The starting design was a 64-residue minibinder directed against the ribosomal processing cysteine protease Prp.

Target sequence: MIAISVRKDGITVSGHAGYAPAGQDIVCAGVSALTQTLIKSIEDLTSDKIKYKISPGGVDIEYRNLSEKAKTLVDSFFVGILMIADEFPDYVRVM

Starting design: MSEELMDIMVSTFARDVERGESTPRTIKKSMSLFSIMSEEDLDEFLRRAAEETGNEEFLELARQ

Structure prediction before any mutation:
């Protein structure tokens, strides 16, 4: 199962969906795409500065006082995650 | 917030509580952090989650 943990100062994406073998897991691929898009979008589309760490265990994103543009991008990420969690309820959880 | 997104949020988080994987208090704290959640949306979410799960703690947290 993938867990998305939301904090005032960041987001953590951790775990593995276990929907299919590595390299064929569309749930993992979808969550990864949303997460990488969030990071890149904040960096390229806003003036906000964020810190992030990518590892085999997941992604940790840290931020403070996001601009309204960056907040909108985080909202969009959350909407996408919820849509995946709705379709694959045993594989993705928001906490 | 759209009705569809509200429905998705309610079913997703109600499931976590029913499985013992989260608590109403934890869920309220997390939901209050999303800028798409107005105070009215949060109140509505909590009331629907109470109805879905039968867990009255959601309703206690929804008091205004």
């Amino acid at each position: 199962m993938i867990a998305i943990s939301v904090r005032k100062d960041g987001i953590t994406v951790s775990g593995h969906a276990g929907y299919a073998p590595a390299g064929q897991d569309i749930v993992c691929a979808g969550v990864s795409a949303l997460t990488q898009t969030l990071i890149k979008s904040i960096e390229d589309l806003t003036s906000d500065k964020i810190k992030y760490k990518i590892s085999p265990g997941g992604v940790d994103i840290e931020y403070r006082n996001l601009s309204e543009k960056a907040k909108t991008l985080v909202d969009s990420f959350f909407v996408g995650i919820l849509m995946i969690a709705d379709e694959f309820p045993d594989y993705v959880r928001v906490m | 917030m759209s009705e569809e997104l509200m429905d998705i949020m309610v079913s997703t988080f109600a499931r976590d509580v029913e499985r013992g994987e989260s608590t109403p208090r934890t869920i309220k704290k997390s939901m209050s952090l999303f800028s798409i959640m107005s105070e009215e949306d949060l109140d509505e979410f909590l009331r629907r989650a109470a109805e879905e799960t039968g867990n009255e703690e959601f309703l206690e947290l929804a008091r205004q």

Every statement about binding was inferred from predicted structures, and nothing was measured.

The binder's first helix lay against a helix and a strand of the target. Binder I8, M9 and F13 gathered around target L82, with I8 also reaching target D86 and F13 reaching target V94. Further along, binder R15 rested against target P89, while binder R19 and E21 formed salt bridges with target D90 and R93, respectively. In the binder's second helix, L33 lay against target R7 and K8. In the loop after it, F34 met target V6 and F78, S35 hydrogen-bonded to target D75, and I36 touched target D75 and F78.

Each variant was made from, and compared with, the best design so far, called the reference.

## Variant 1: L33->E

The change L33->E was predicted to be tolerated, and the starting design remained the reference. Leucine had lain against target R7 and K8, whereas glutamate only grazed them, and binder I36 lost its contact with target D75. An acidic side chain might seem suited to two basic neighbours, but no salt bridge appeared.

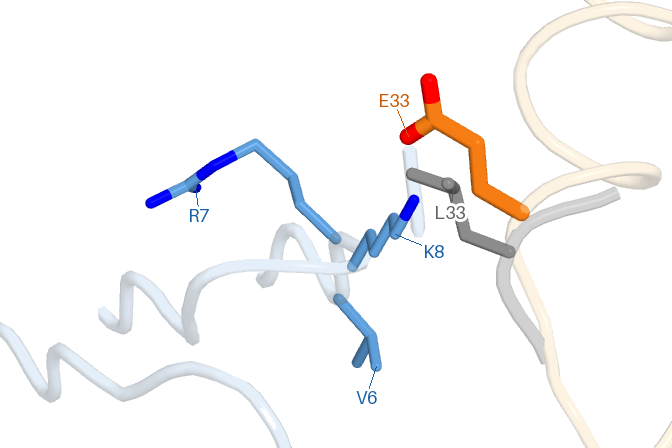
L33->E beside target V6, R7 and K8, with the old side chain in gray, the new one in orange and target residues in blue. Here and below, any dashes link polar atoms that lie close in one sampled model; some don't hold up in repeat predictions, and the text doesn't count them.

## Variant 2: L33->N

L33->N left predicted binding about the same and was not retained. Asparagine made only glancing contact with target V6, R7 and K8. In this design, the closer packing of leucine apparently contributed little.

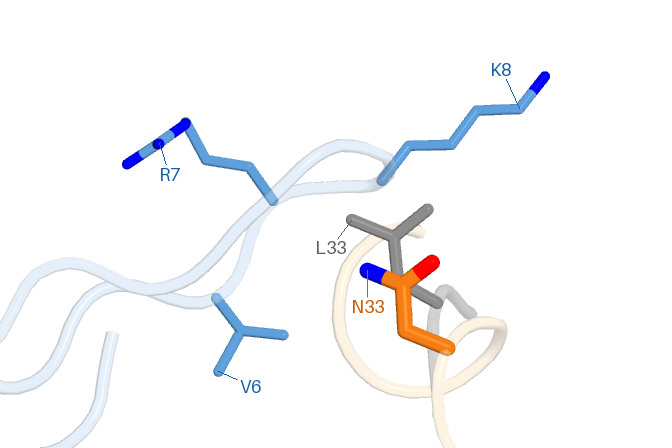
L33->N with target V6, R7 and K8.

## Variant 3: E21->I and S35->R

Together, the loop changes E21->I and S35->R were predicted to be highly damaging, and both were dropped. Binder E21 had held target R93 through a salt bridge and a backbone hydrogen bond, and binder S35 had hydrogen-bonded to target D75. The variant could not be placed reliably on the target, so its contacts were unknown. Because the changes came together, the loss could not be assigned to either one.

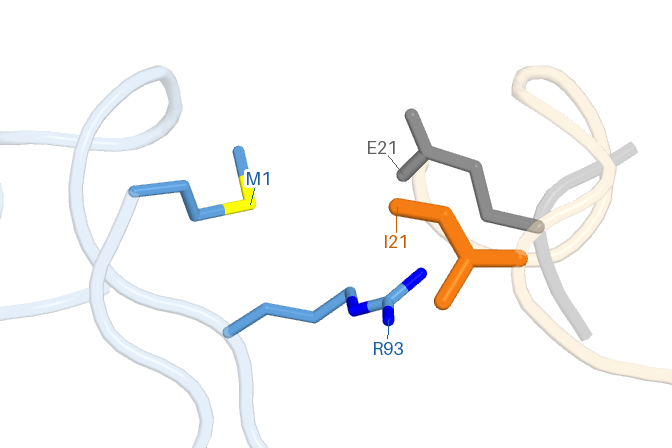
E21->I near target M1 and R93, with the variant laid onto the pose of the reference.

## Variant 4: S35->N

With S35->N, the design was predicted to bind far more weakly, and serine was kept. Its hydroxyl was a natural hydrogen-bond partner for target D75, but the asparagine variant had no dependable binding orientation. Asparagine can also donate hydrogen bonds, so the difficulty may have lain in its particular geometry or its effect on the loop.

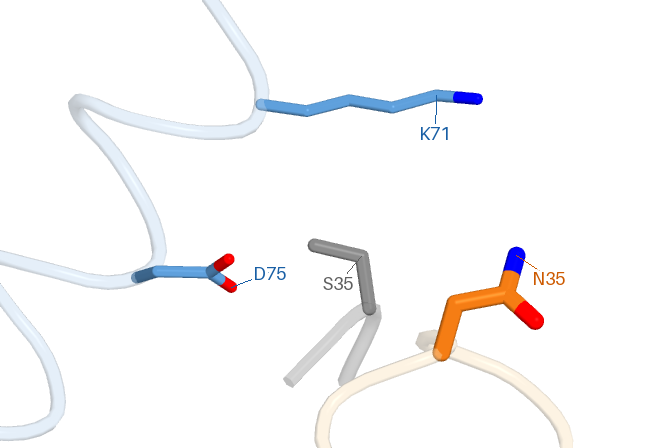
S35->N near target K71 and D75, superposed on the pose of the reference.

## Variant 5: R19->F

The predicted effect of R19->F, late in the first helix, was strongly negative, and the reference stood. Arginine had paired with target D90, whereas with phenylalanine the binder's position became uncertain. This did not establish that the salt bridge was essential, since the change also put a bulky aromatic ring beside a charged target loop, which may itself have been unfavorable.

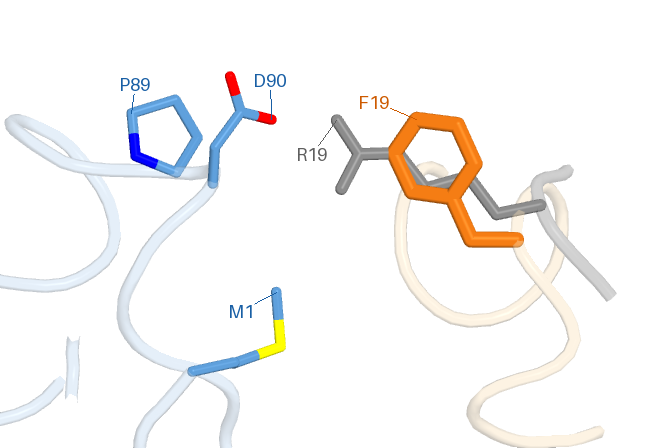
R19->F near target M1, P89 and D90, with the variant overlaid on the pose of the reference.

## Variant 6: I8->S

I8->S was expected to hurt binding severely and was discarded. From the first helix, isoleucine had pressed against target L82 and D86, and with serine no trustworthy arrangement of the complex emerged. A small polar side chain probably could not supply the nonpolar surface that covered this part of the target helix.

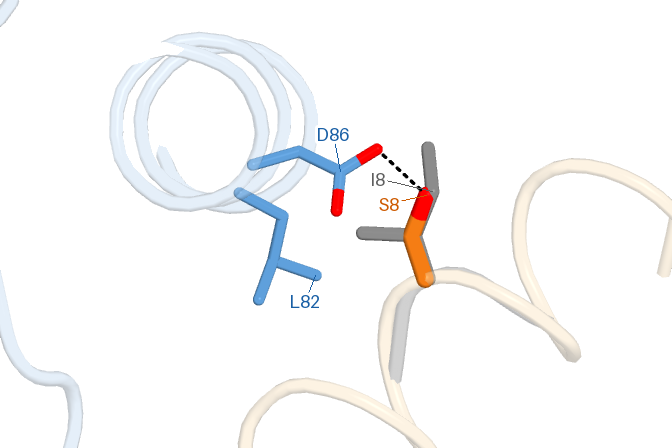
I8->S facing target L82 and D86.

## Variant 7: S35->H

The modelled interaction was about as strong with S35->H, so the reference kept serine. Histidine preserved the hydrogen bond to target D75, added one through its backbone, and lay against target K71 and D75. The backbone of binder I36 also bonded to target D75. The site could thus accommodate a larger polar residue, although the added contacts brought no predicted advantage.

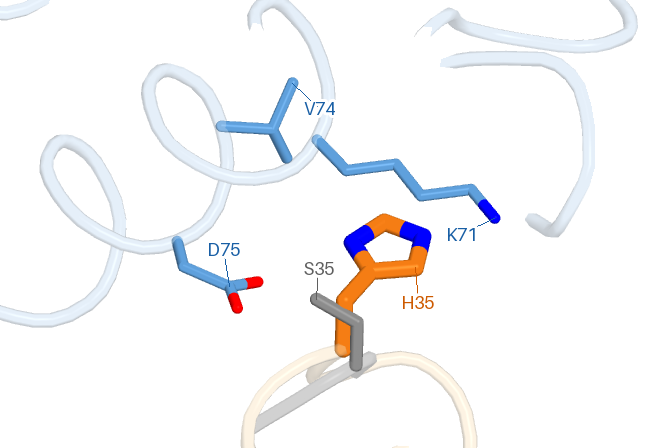
S35->H with target K71, V74 and D75.

## Variant 8: E21->Y

E21->Y had an essentially neutral predicted effect and was not carried forward. Tyrosine gave up both the salt bridge and the backbone hydrogen bond to target R93 and rested against that residue instead, while binder I36 gained a backbone hydrogen bond to target D75. Aromatic rings often sit well against arginine, which may have offset the lost polar contacts.

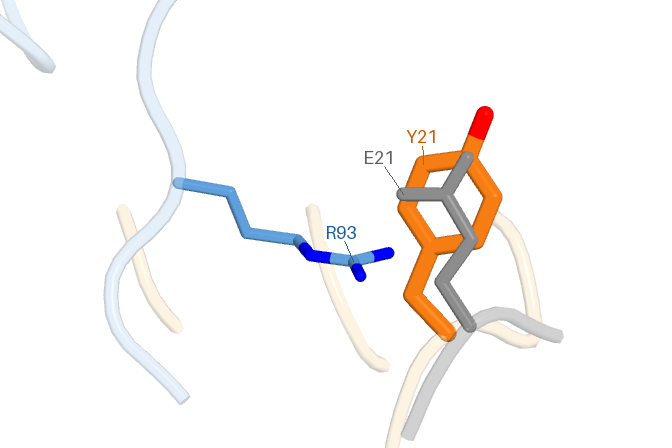
E21->Y next to target R93.

## Variant 9: E21->V

E21->V was expected neither to help nor to hurt, leaving the reference unchanged. Valine retained the backbone hydrogen bond to target R93 and replaced the salt bridge with packing. The backbone bond from binder I36 to target D75 appeared again. As with tyrosine, the result suggested that binder position 21 did not need a negative charge.

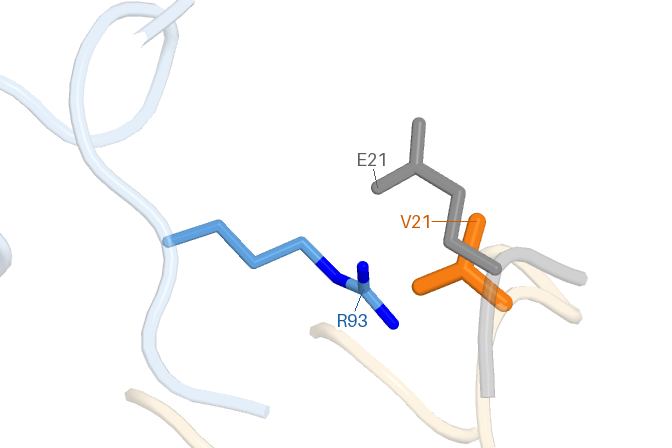
E21->V next to target R93.

## Variant 10: T12->W

The variant carrying T12->W was predicted to bind more weakly and was set aside. Threonine, in the first helix, had only brushed target A85, and the tryptophan variant could not be positioned with confidence. Lying between binder I8 and F13 on the contact face, the site probably had too little room for an indole ring.

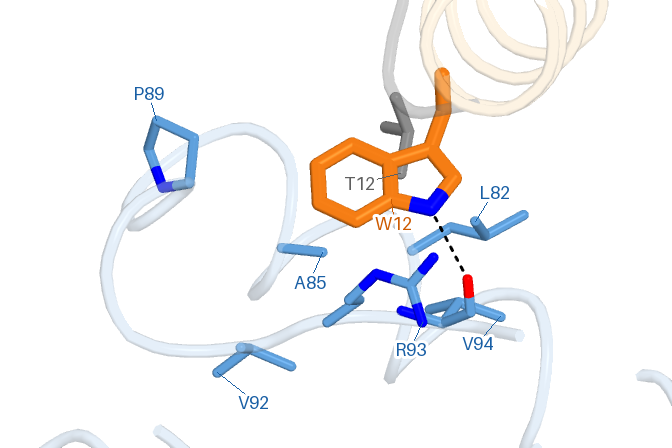
T12->W among target L82, A85, P89, V92, R93 and V94.

## Variant 11: I36->F

I36->F was predicted to be advantageous, and this variant became the reference. Isoleucine had touched target D75 and F78 from the loop after the second helix, whereas phenylalanine made steady contact only with target D75. The ring offers a broader, flatter packing surface, but the contacts did not explain the gain.

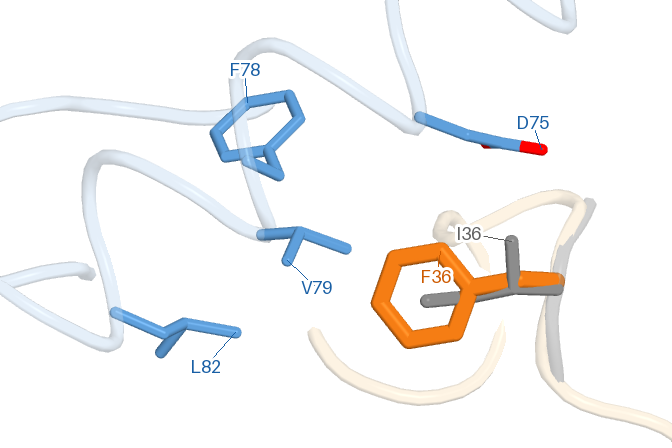
I36->F alongside target D75, F78, V79 and L82.

## Variant 12: T12->V

With T12->V, the modelled interaction became stronger, and the change joined F36 in the reference. Threonine had only skimmed target L82 and A85, while valine settled against both and against target D86. Nearby, binder S11 gained a hydrogen bond to target D86, and binder R15 gained one to the backbone of target A85. Valine has nearly the shape of threonine, with a methyl in place of the hydroxyl. It probably matched this largely nonpolar patch without the crowding expected of tryptophan.

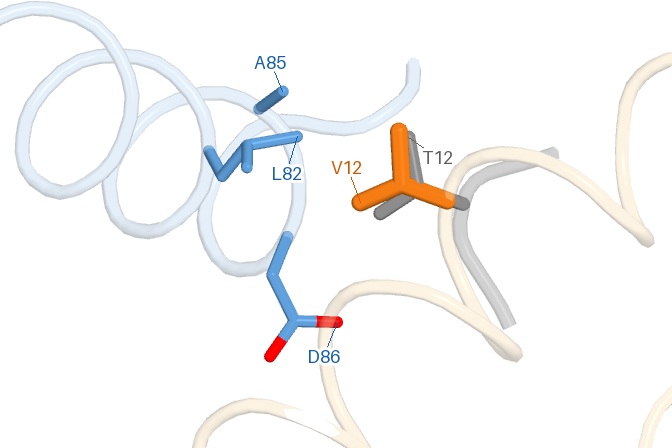
T12->V facing target L82, A85 and D86.

## Variant 13: L33->N

Made this time in the presence of binder V12 and F36, L33->N had a positive predicted effect and was carried forward. Leucine had lain against target V6, R7 and K8. Asparagine maintained that packing and added a hydrogen bond to the backbone of target V6, an interaction well suited to a side-chain amide. The same change had been neutral in variant 2, where this bond was absent. The intervening changes may have seated the binder so that the amide could reach the strand.

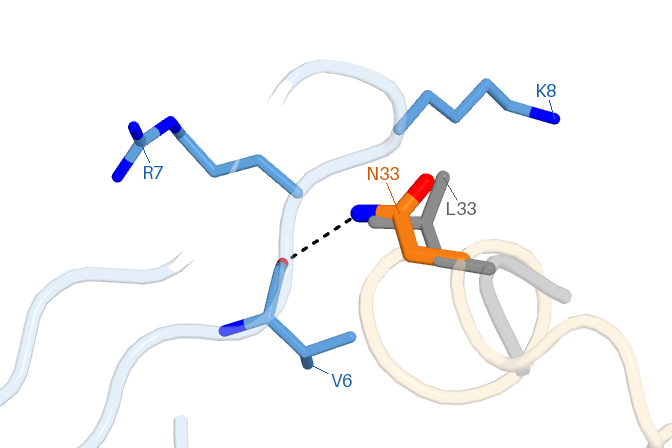
L33->N beside target V6, R7 and K8.

## Variant 14: F13->Y

F13->Y was predicted to be damaging, and phenylalanine stayed. It had spanned target L82 and V94, linking a helix and a strand, whereas tyrosine kept only the contact with target V94. The added hydroxyl was probably hard to accommodate in these nonpolar surroundings and may have displaced the ring.

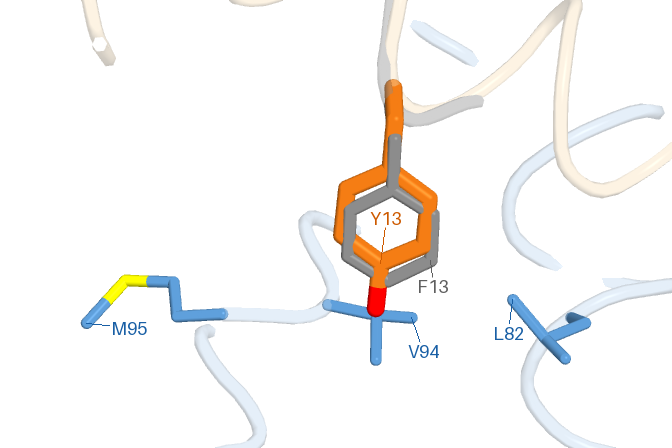
F13->Y with target L82, V94 and M95.

## Variant 15: L5->N

The modelled interaction became much weaker with L5->N, which was rejected. Leucine, early in the first helix, had made only light contact with target V79 and L82, and asparagine made no persistent contact. So small a difference did not readily account for so large an effect. Leucine may have sheltered the edge of the hydrophobic patch or stabilized the binder's own helix, a structure that asparagine favors less.

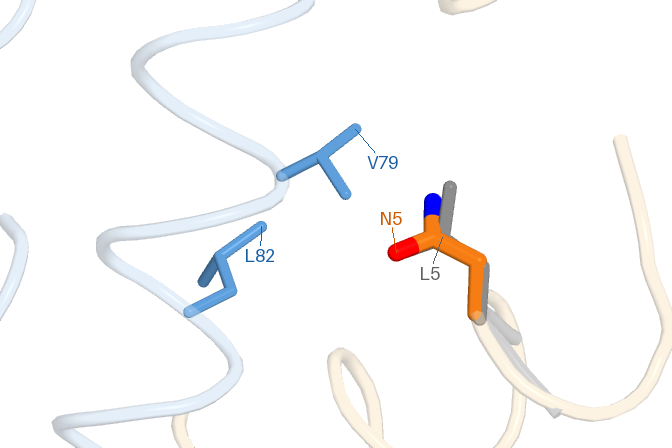
L5->N near target V79 and L82.

## Variant 16: E21->Q and S30->V

The variant combining E21->Q and S30->V was predicted to bind more tightly and became the reference. In the second helix, serine had scarcely reached target V6 and M95, while valine packed against both of these nonpolar strand residues. Glutamine made the same backbone hydrogen bond to target R93 as glutamate, which had no salt bridge in the preceding reference. The added packing offered a plausible explanation, but neither change was tested alone, so the gain belonged to the pair.

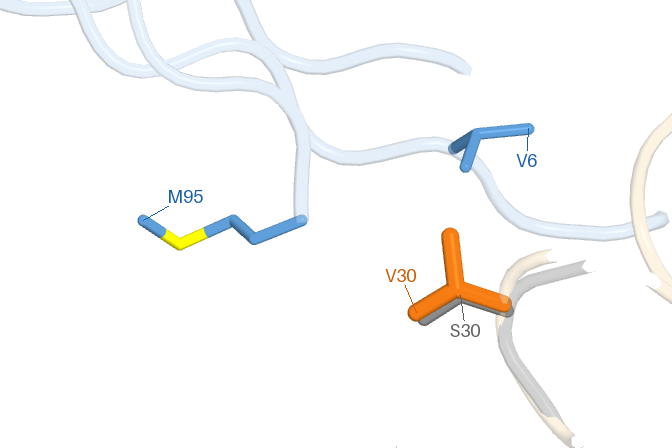
S30->V facing target V6 and M95.

## Variant 17: D16->I

D16->I was expected to hurt binding greatly, and aspartate was retained. From the first helix, it had lain against target R93 and formed a salt bridge with it. Isoleucine only grazed target R93 and V94. Binder R19 also lost its hydrogen bond to the backbone of target P89, and binder Q21 lost its backbone bond to target R93. The charge pair therefore appeared to organize the neighbouring polar contacts.

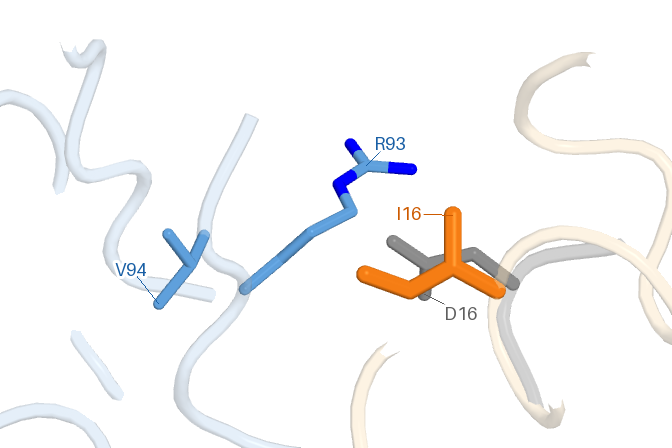
D16->I beside target R93 and V94.

## Variant 18: R19->N

R19->N was predicted to be tolerated, without displacing the reference. Arginine had formed a salt bridge with target D90 and a hydrogen bond to the backbone of target P89, whereas asparagine had no lasting contact with the target. These bonds apparently added little, as is common for polar contacts that compete with water.

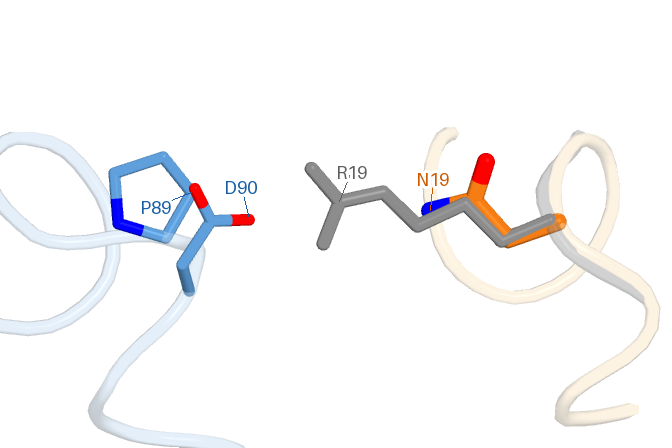
R19->N near target P89 and D90.

## Variant 19: R19->L

Predicted binding was about the same with R19->L, and arginine was kept. Leucine lost the bonds to target P89 and D90 and made no stable contact of its own, but binder R15 formed a salt bridge with target D90, perhaps compensating. Since both asparagine and leucine were accepted, the result in variant 5 more likely reflected the aromatic ring, or the earlier design in which it was tested, than a general need for arginine.

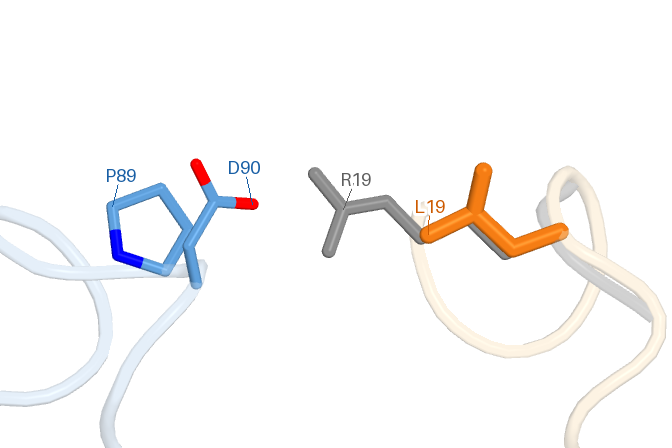
R19->L near target P89 and D90.

## The final design and the target's preferences

The best design overall was variant 16, which carried T12->V, E21->Q, S30->V, L33->N and I36->F. It was predicted to bind far more tightly than the starting design, and its interface was modelled with confidence.

Final design: MSEELMDIMVSVFARDVERGQSTPRTIKKVMSNFSFMSEEDLDEFLRRAAEETGNEEFLELARQ

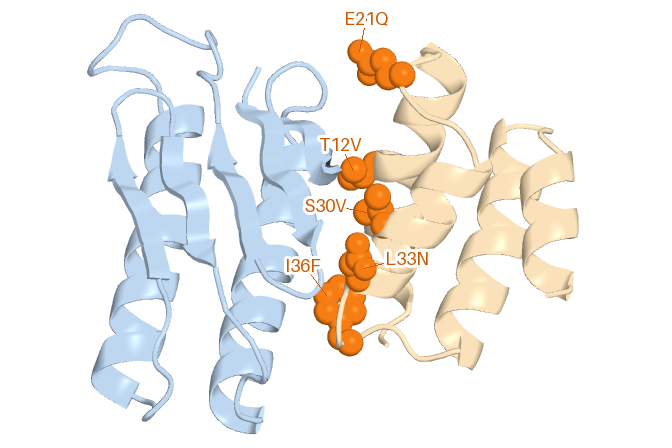
The whole final complex, with the target in pale blue, the binder in pale orange and the side chains that differ from the start as orange spheres.

The predictions favored a closely fitted nonpolar face on the binder's first helix, with I8, M9, V12 and F13 covering the surface formed by target L82, A85, D86 and V94, and binder L5 at its margin. Beside that patch, they favored aspartate at binder position 16, paired with target R93. The other salt bridges seemed less important, since binder positions 19 and 21 each accepted uncharged residues.

In the second helix, the preferred design had valine at position 30 against target V6 and M95, tested only together with binder Q21. Asparagine at binder position 33 bonded to the backbone of target V6 and was favored once binder V12 and F36 were present. The following loop placed F34, which was never varied, against target V6 and F78. To meet target D75, the predictions accepted serine or histidine at binder position 35 and preferred phenylalanine to isoleucine at 36.

The binder changes to avoid, by these predictions, were small polar residues at positions 5 and 8, a very large ring at 12, an added hydroxyl at 13 and a nonpolar replacement for the acid at 16. Phenylalanine at 19, asparagine at 35 and the combination of isoleucine at 21 with arginine at 35 were also strongly disfavored, at least in the starting design.